The target is very short patch repair protein from Mycobacteriales, or possibly one domain of it.

Target sequence: MRKILHSRGIRFRTDVKLEADLRTRADIAWRQLGLAIFIDGCFWHGCPEHATRPAANADWWARKLDNNVERDRQTDAVLRGRGWVVRRYWEHECADSVADDISSAINLLRLRPDRP

The starting design is an 85-residue minibinder: PPRRLTPGEKRARDARIRELDGQFAEYGKPYRKYDAEVERLEAAQKAAPSEENAAKLEALDEKLRKLQLPQSKLPRQIYALKALP

Here is the predicted structure of the unmutated complex.
Amino acid sequence: MRKILHSRGIRFRTDVKLEADLRTRADIAWRQLGLAIFIDGCFWHGCPEHATRPAANADWWARKLDNNVERDRQTDAVLRGRGWVVRRYWEHECADSVADDISSAINLLRLRPDRP
Amino acid sequence: PPRRLTPGEKRARDARIRELDGQFAEYGKPYRKYDAEVERLEAAQKAAPSEENAAKLEALDEKLRKLQLPQSKLPRQIYALKALP
Repeated sequence: MRKILHSRGIRFRTDVKLEADLRTRADIAWRQLGLAIFIDGCFWHGCPEHATRPAANADWWARKLDNNVERDRQTDAVLRGRGWVVRRYWEHECADSVADDISSAINLLRLRPDRP
Repeated sequence: PPRRLTPGEKRARDARIRELDGQFAEYGKPYRKYDAEVERLEAAQKAAPSEENAAKLEALDEKLRKLQLPQSKLPRQIYALKALP
């Protein structure tokens, strides 16, 4: 997906610390637009299509993965409460489709009346 | 439409799944160790914020991030093998 955005002349930052007091990092972000992108690994973030449980330490992993899903929900709420537009995509999603969706979000955010 | 696996093919598939499960378990050992330390430091940081603990948490986040890439690929390979008829 990043190569497609680059080929369209879209500049972006990767592995972005969004807030100084938060440990959360976005995979891609545009600070001036307030847009943060997370690319969620299917194993780590509770993908409904690719559920796989490890054979070893299954109970530990089940708890860990459930906690990850809840942490994502909390992170999104905190960031949105601070004015971020948050988009999450599965790693299995089509790169072209994700790039189109991100490009559309950028265009819409550039057109909105600027409050600050 | 895919055909059903022969008994020999099923044995090969199952052996490959066990191999991939073993690889995931090896990455899981250091991951669980670092994750437990993160939990300990998060509790300590909540109780008494410290620049030293904040730096340790950042370093652990990086170690965990490096372990996540191979652990993402292995479950997808296992899923695909288990989906074979």

The target site combines helical aromatic residues (Phe43, Trp44, Trp60, Trp61), a loop running from Glu49 to Asn57, and charged residues including Arg23, Lys64 and Glu91. Two binder helices face it. All structures and binding effects here are predicted, and none is measured.

Each step mutates the reference, meaning the best binder so far. Mutations carry forward only when a variant becomes the reference.

## Step 1: D21K

Binder Asp21, in helix 1, rests against target Ala55. Is D21K an improvement on the reference?

Prediction: No, a step backward. Lysine finds no lasting contact, suggesting that its long, positive side chain suits this spot less well.

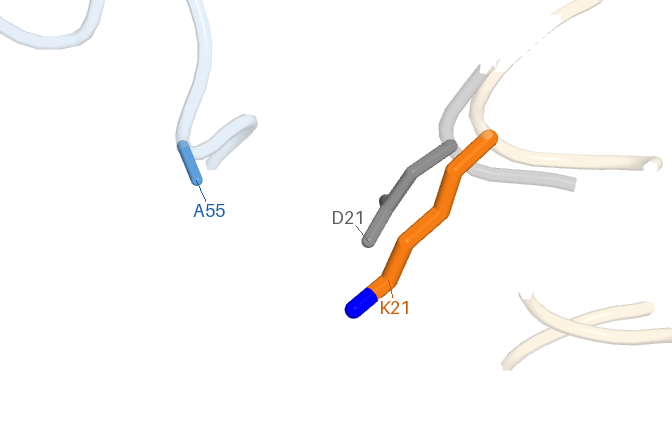
D21K beside target Ala55, with the old side chain gray, the new one orange and target residues blue. These views use one predicted model apiece and draw its polar contacts as dashes; the discussion ignores those that don't recur across predictions.

## Step 2: Q71M

Binder Gln71, in helix 2, lies against target Trp44. How does Q71M affect binding?

Prediction: It probably outperforms the reference, and takes its place. Methionine keeps Trp44 and also reaches target Trp61. Its flexible, nonpolar side chain likely fits well against both rings.

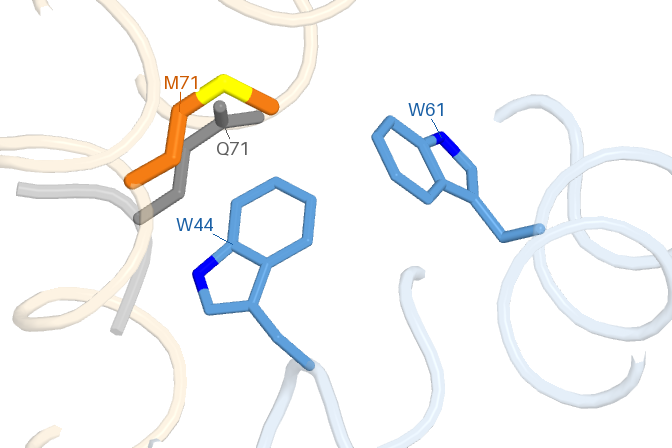
Q71M with target Trp44 and Trp61.

## Step 3: R32K, Q68D, R76H

Binder Arg32 touches target Trp60 and Asn57, hydrogen-bonding to the latter. Binder Gln68 meets target Trp44, and binder Arg76 forms a salt bridge with target Glu91. Is binding gained or reduced with these mutations?

Prediction: Reduced. Lys32 keeps the hydrogen bond but packs only against Trp60. Asp68 trades packing for a hydrogen bond to Trp44, while binder Ser72 loses its own. His76 makes no stable contact. Any of these losses could contribute.

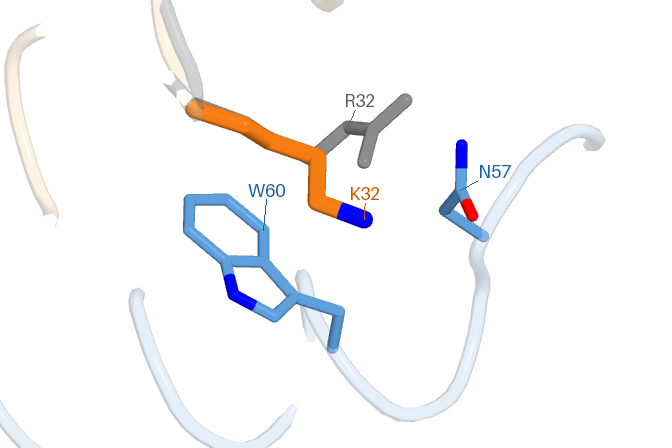
R32K with target Asn57 and Trp60.

## Step 4: R32M, D35N, Y79H

Binder Arg32 bonds to target Asn57, and binder Asp35 pairs with target Lys64; both touch target Trp60. Binder Tyr79 touches target His50 and bonds to the target's Glu49 backbone. Is this variant worth pursuing?

Prediction: Not for binding; it is about unchanged. The Asn57 and Glu49 bonds disappear and the salt bridge becomes a hydrogen bond, but packing on Trp60 and His50 survives. Those polar links may be dispensable.

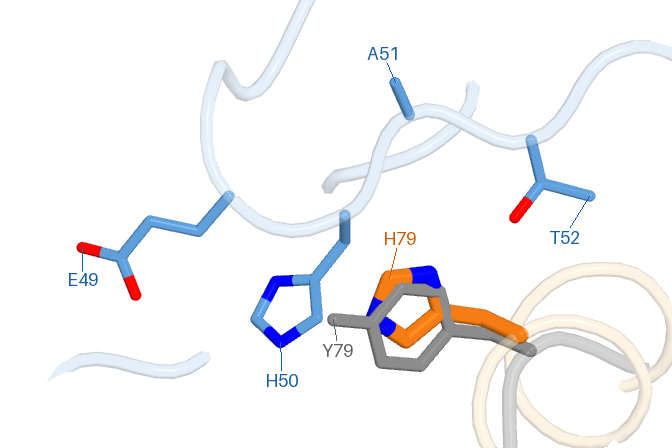
Y79H with target Glu49, His50, Ala51 and Thr52.

## Step 5: Y31Q

Binder Tyr31, in helix 1, nestles against target Trp44, Trp60, Trp61 and Lys64. Where does Y31Q stand relative to the reference?

Prediction: Far behind. Glutamine still touches the tryptophans but misses Lys64, and binder Asp21 leaves target Ala55. A slim, polar side chain probably cannot replace the ring's broad packing surface.

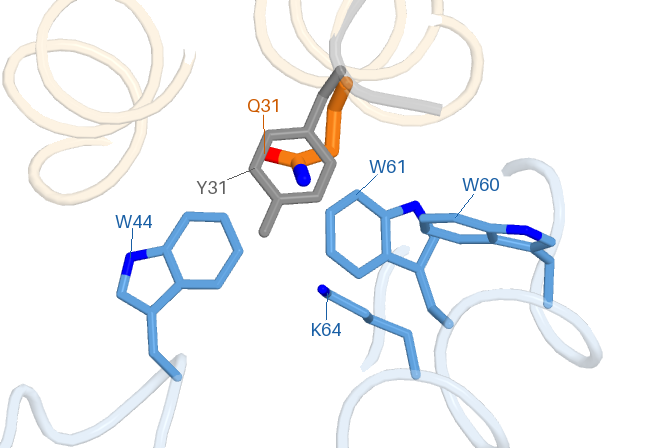
Y31Q with target Trp44, Trp60, Trp61 and Lys64.

## Step 6: F24V, V38S, P75R

Binder Phe24 packs against target Phe43, Pro54 and Trp61. Binder Val38 grazes target Arg23, and binder Pro75 meets target Phe43 and Thr52. Which binds more strongly, variant or reference?

Prediction: The reference. Ser38 hydrogen-bonds to Arg23, and Arg75 bonds to Thr52 while retaining Phe43, but Val24 loses steady contact. The missing aromatic packing may outweigh the new bonds, though no mutation is isolated.

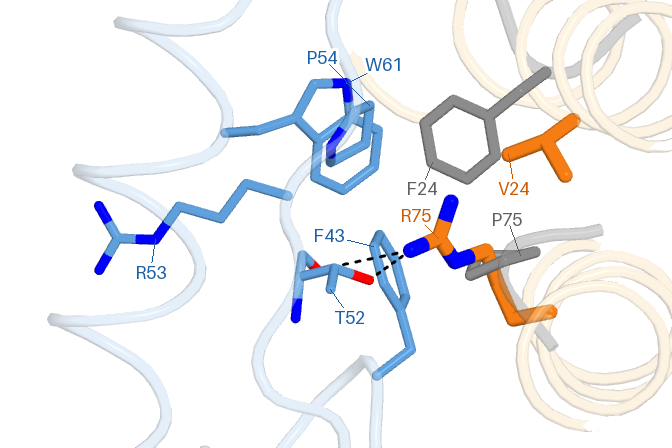
P75R and F24V with target Phe43, Thr52, Pro54 and Trp61.

## Step 7: R32E, E42Y, L57Y

Binder Arg32 contacts target Asn57 and Trp60. Binder Glu42 forms salt bridges with target Arg23 and Arg71, and binder Leu57 leans on Arg23. Does this variant improve on the reference?

Prediction: No, it falls back. Glu32 adds target Trp61, both tyrosines touch Arg23, and binder Glu39 gains a salt bridge to that arginine. Losing Glu42's charge pairs may cost more than these additions repay.

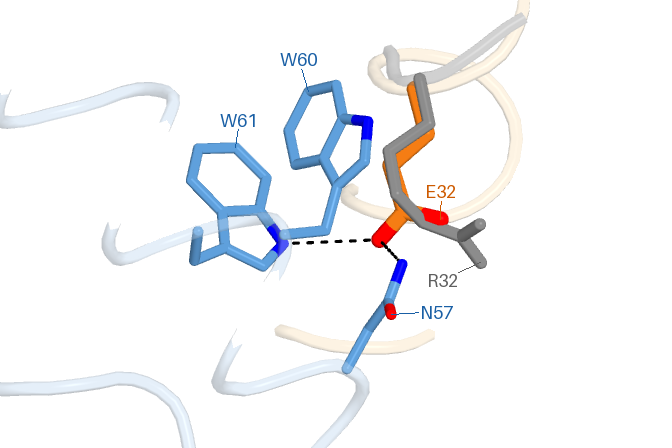
R32E with target Asn57, Trp60 and Trp61.

## Step 8: Q68E

Binder Gln68, in helix 2, packs against target Trp44. What does Q68E do to binding?

Prediction: It probably matches the reference. Glutamate has nearly the same shape and keeps the contact, so the added charge seems tolerated.

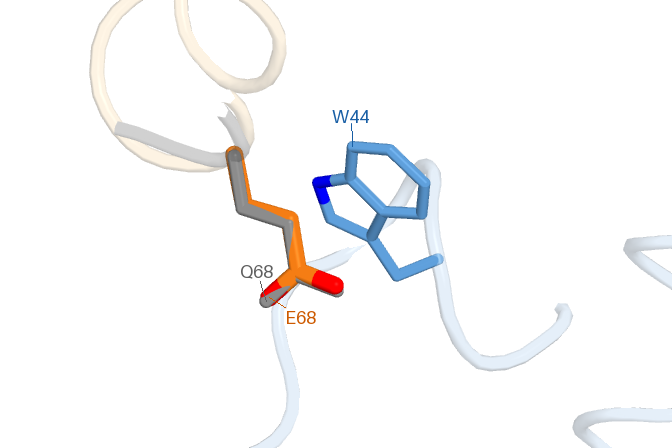
Q68E with target Trp44.

## Step 9: F24V, R76H, Y79F

Binder Phe24 touches target Phe43, Pro54 and Trp61. Binder Arg76 pairs with target Glu91, and binder Tyr79 contacts target Glu49 and His50. Does this combination raise or lower binding?

Prediction: It lowers it. Val24 retains only Pro54. His76 touches target Cys42 and hydrogen-bonds to Glu91 in place of the salt bridge, while Phe79 loses the Glu49 bond. F24V and R76H each appear in an earlier weaker variant, making both suspects.

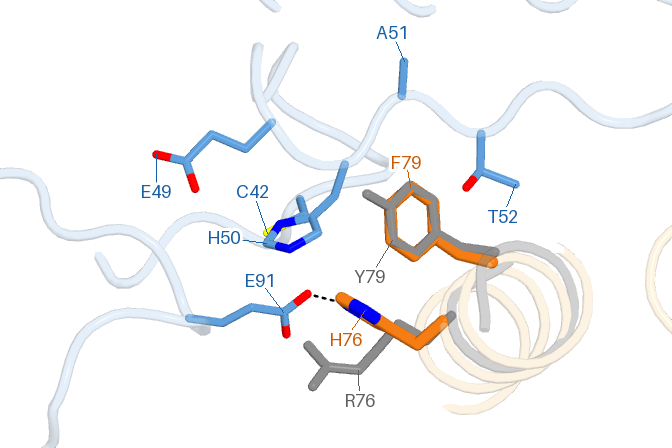
Y79F and R76H with target Cys42, Glu49, His50 and Glu91.

## Step 10: M71F

Binder Met71 spans target Trp44 and Trp61. Is M71F worth pursuing?

Prediction: No, it binds worse. Phenylalanine touches only Trp44. Being nonpolar seems insufficient here, and the rigid ring probably cannot follow methionine's path to Trp61.

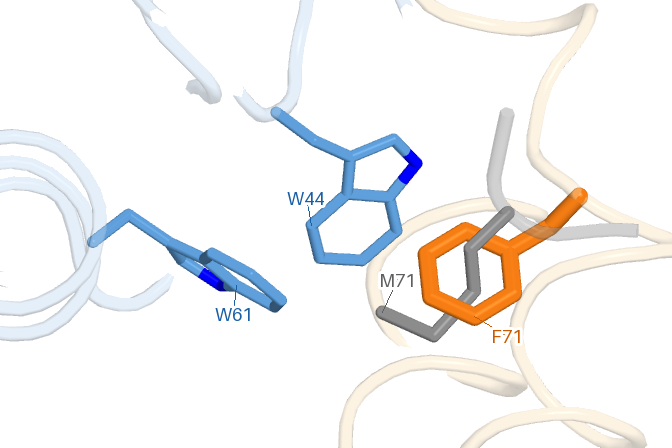
M71F with target Trp44 and Trp61.

## Step 11: Y31A, L57W, M71V

Binder Tyr31 and Met71 both pack against the target's tryptophan cluster, and binder Leu57 touches target Arg23. Where does this variant stand?

Prediction: Far behind the reference. No reliable bound arrangement emerges, so new contacts cannot be read. Shrinking both tryptophan partners is a plausible cause, but L57W may contribute.

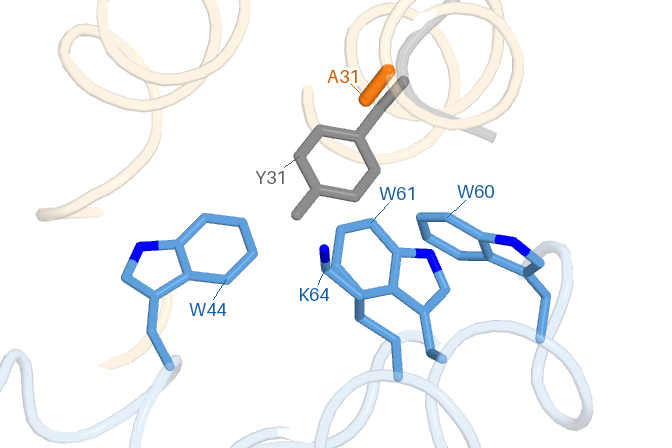
Y31A with target Trp44, Trp60, Trp61 and Lys64.

## Step 12: G28L, Y31W, R65E

Binder Gly28 just brushes target Trp61, binder Tyr31 sits against the tryptophans and target Lys64, and binder Arg65 has no firm partner here. Which binds more strongly, variant or reference?

Prediction: The reference, by a wide margin. Trp31 keeps the same partners and Leu28 meets target Asn57, Trp60 and Trp61, yet binder Asp21, Arg32 and Asp35 each lose packing. The added bulk may displace helix 1, and Glu65 may repel nearby target Asp15.

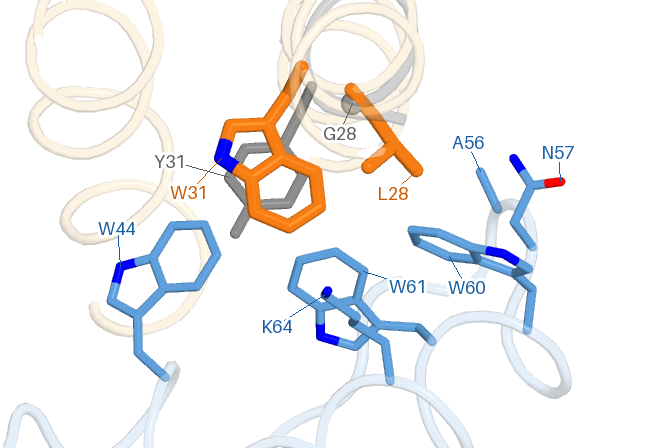
Y31W and G28L with target Trp44, Asn57, Trp60, Trp61 and Lys64.

## Step 13: L57G, Q68L, M71F

Binder Leu57 touches target Arg23. Binder Gln68 and Met71 meet target Trp44, with Met71 also reaching target Trp61. Is this variant an improvement?

Prediction: No, a large step backward. Gly57 hardly reaches Arg23, Leu68 and Phe71 touch only Trp44, and binder Ser72 loses its bond to that tryptophan. M71F alone costs less, so the other mutations likely add to the loss, perhaps partly because glycine loosens helix 2.

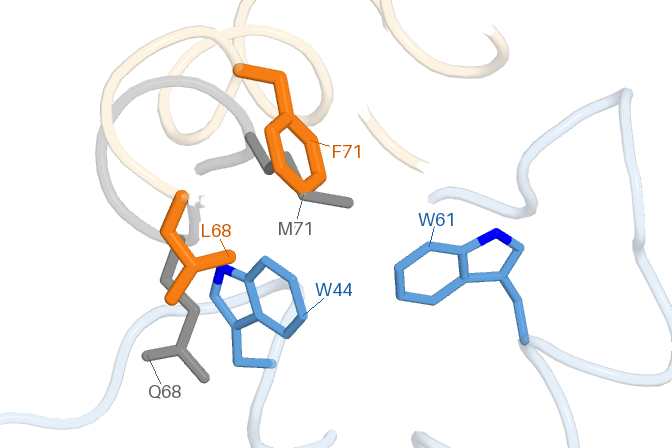
M71F and Q68L with target Trp44 and Trp61.

## Step 14: P7S, A47E, Y79W

Binder Pro7 and Ala47 have no regular target contact. Binder Tyr79 touches target His50 and bonds to the target's Glu49 backbone. How do these mutations affect binding?

Prediction: The variant probably matches the reference. Ser7 and Glu47 remain unengaged, and Trp79 reproduces both contacts, suggesting room for a larger ring.

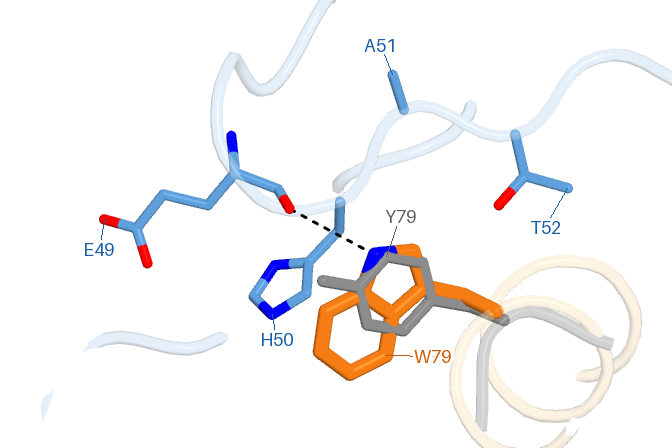
Y79W with target Glu49, His50, Ala51 and Thr52.

## Step 15: Q68E, S72G, P75Q

In helix 2, binder Gln68 packs against target Trp44 and binder Ser72 hydrogen-bonds to it. Binder Pro75 meets target Phe43 and Thr52, with a backbone bond to the latter. Is binding gained or reduced?

Prediction: Gained, and this becomes the reference. Glu68 adds a backbone bond with Trp44, Gly72 skims Phe43 and Trp44, and Gln75 keeps Phe43 while hydrogen-bonding to Thr52. Binder Arg76 and Tyr79 gain packing on target Cys42 and Thr52, respectively.

Q68E alone is neutral, which points to the other mutations or the combination. Trimming Ser72 and removing a helix-straining proline may let the helix settle closer.

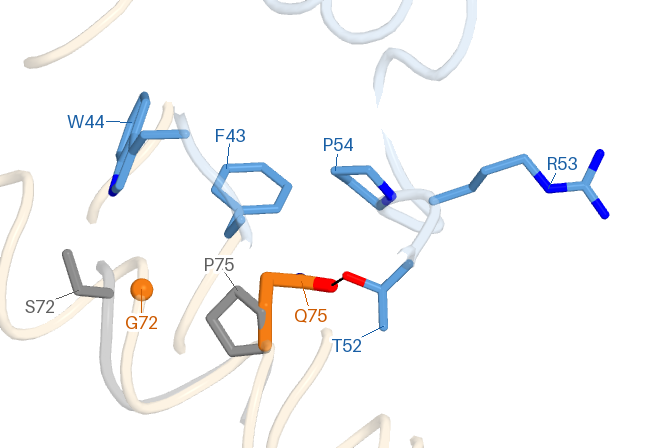
P75Q and S72G with target Phe43, Trp44 and Thr52.

## Step 16: Q75Y

Binder Gln75 touches target Phe43 and bonds to target Thr52. Is Q75Y worth pursuing?

Prediction: No, it binds worse. Tyrosine reaches target Cys42, Phe43, His50 and Thr52, bonding to the backbone of the last two. However, binder Arg76 loses Cys42, and binder Arg32 loses packing on target Asn57. The ring may crowd the site, though the contacts leave the decline largely unexplained.

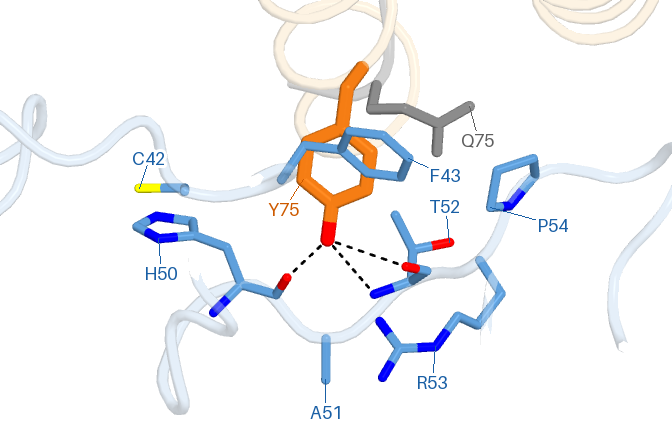
Q75Y with target Cys42, Phe43, His50 and Thr52.

## Step 17: D35E

Binder Asp35, in helix 1, touches target Trp60 and forms a salt bridge with target Lys64. Where does D35E stand?

Prediction: Level with the reference. Glutamate preserves both interactions, probably because the flexible lysine accommodates its extra length.

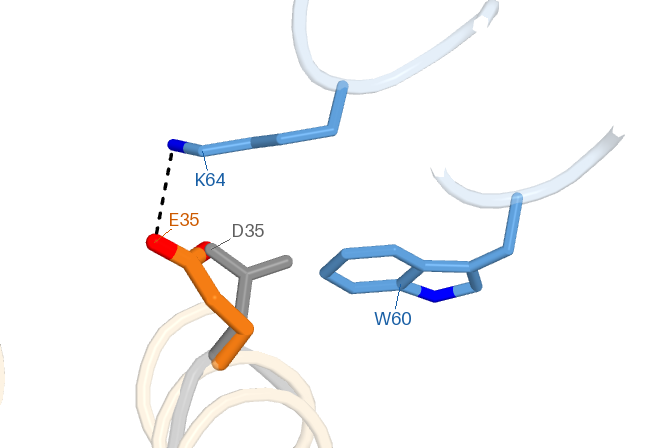
D35E with target Trp60 and Lys64.

## Step 18: D21N, E42W, R65Y

Binder Asp21 touches target Ala55, binder Glu42 pairs with target Arg23, and binder Arg65 lies near the like-charged target Arg25. Which binds more strongly, variant or reference?

Prediction: The reference. Asn21 scarcely meets Ala55, Trp42 packs against Arg23 without a salt bridge, and binder Leu57 loses that arginine. Tyr65 removes the like-charge pairing but finds no partner, apparently too little compensation.

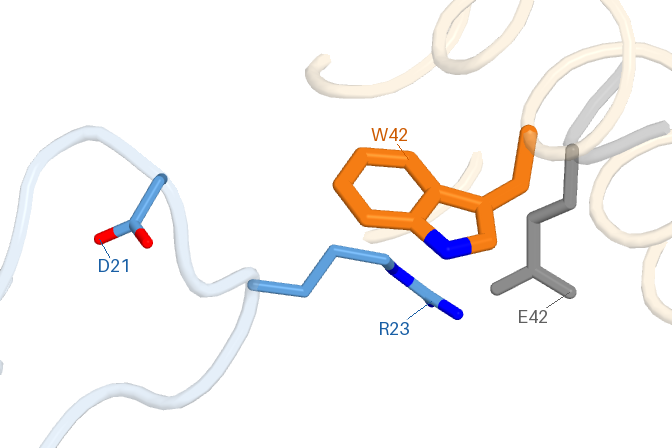
E42W with target Asp21 and Arg23.

## What the target asks of a binder

The best design comes from step 15 and carries Q68E, Q71M, S72G and P75Q. It has a confidently modelled interface and is predicted to bind far better than the start.

Final sequence: PPRRLTPGEKRARDARIRELDGQFAEYGKPYRKYDAEVERLEAAQKAAPSEENAAKLEALDEKLRKLELPMGKLQRQIYALKALP

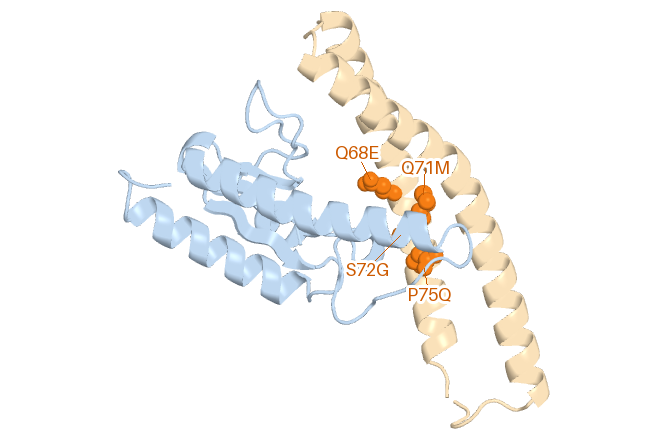
The final complex, with the target pale blue, the binder pale orange and side chains that differ from the start as orange spheres.

The predictions favor well-fitted packing against the target's aromatic residues: tyrosine at binder position 31, flexible methionine at 71 and, less directly shown, phenylalanine at 24. Along helix 2 they favor Glu68, Gly72 and Gln75 as a set, facing target Phe43, Trp44 and Thr52.

Around that core, they favor keeping binder Asp21 by target Ala55, binder Glu42 and Leu57 by target Arg23, and binder Arg76 by target Glu91, although the last three change only alongside other mutations. Binder position 35 accepts either acid, and 79 appears to tolerate other aromatic rings.

The predictions argue against shrinking Tyr31, adding bulk at binder positions 28 and 31 together, and placing phenylalanine at 71 or tyrosine at 75. Extra contacts alone do not ensure stronger predicted binding.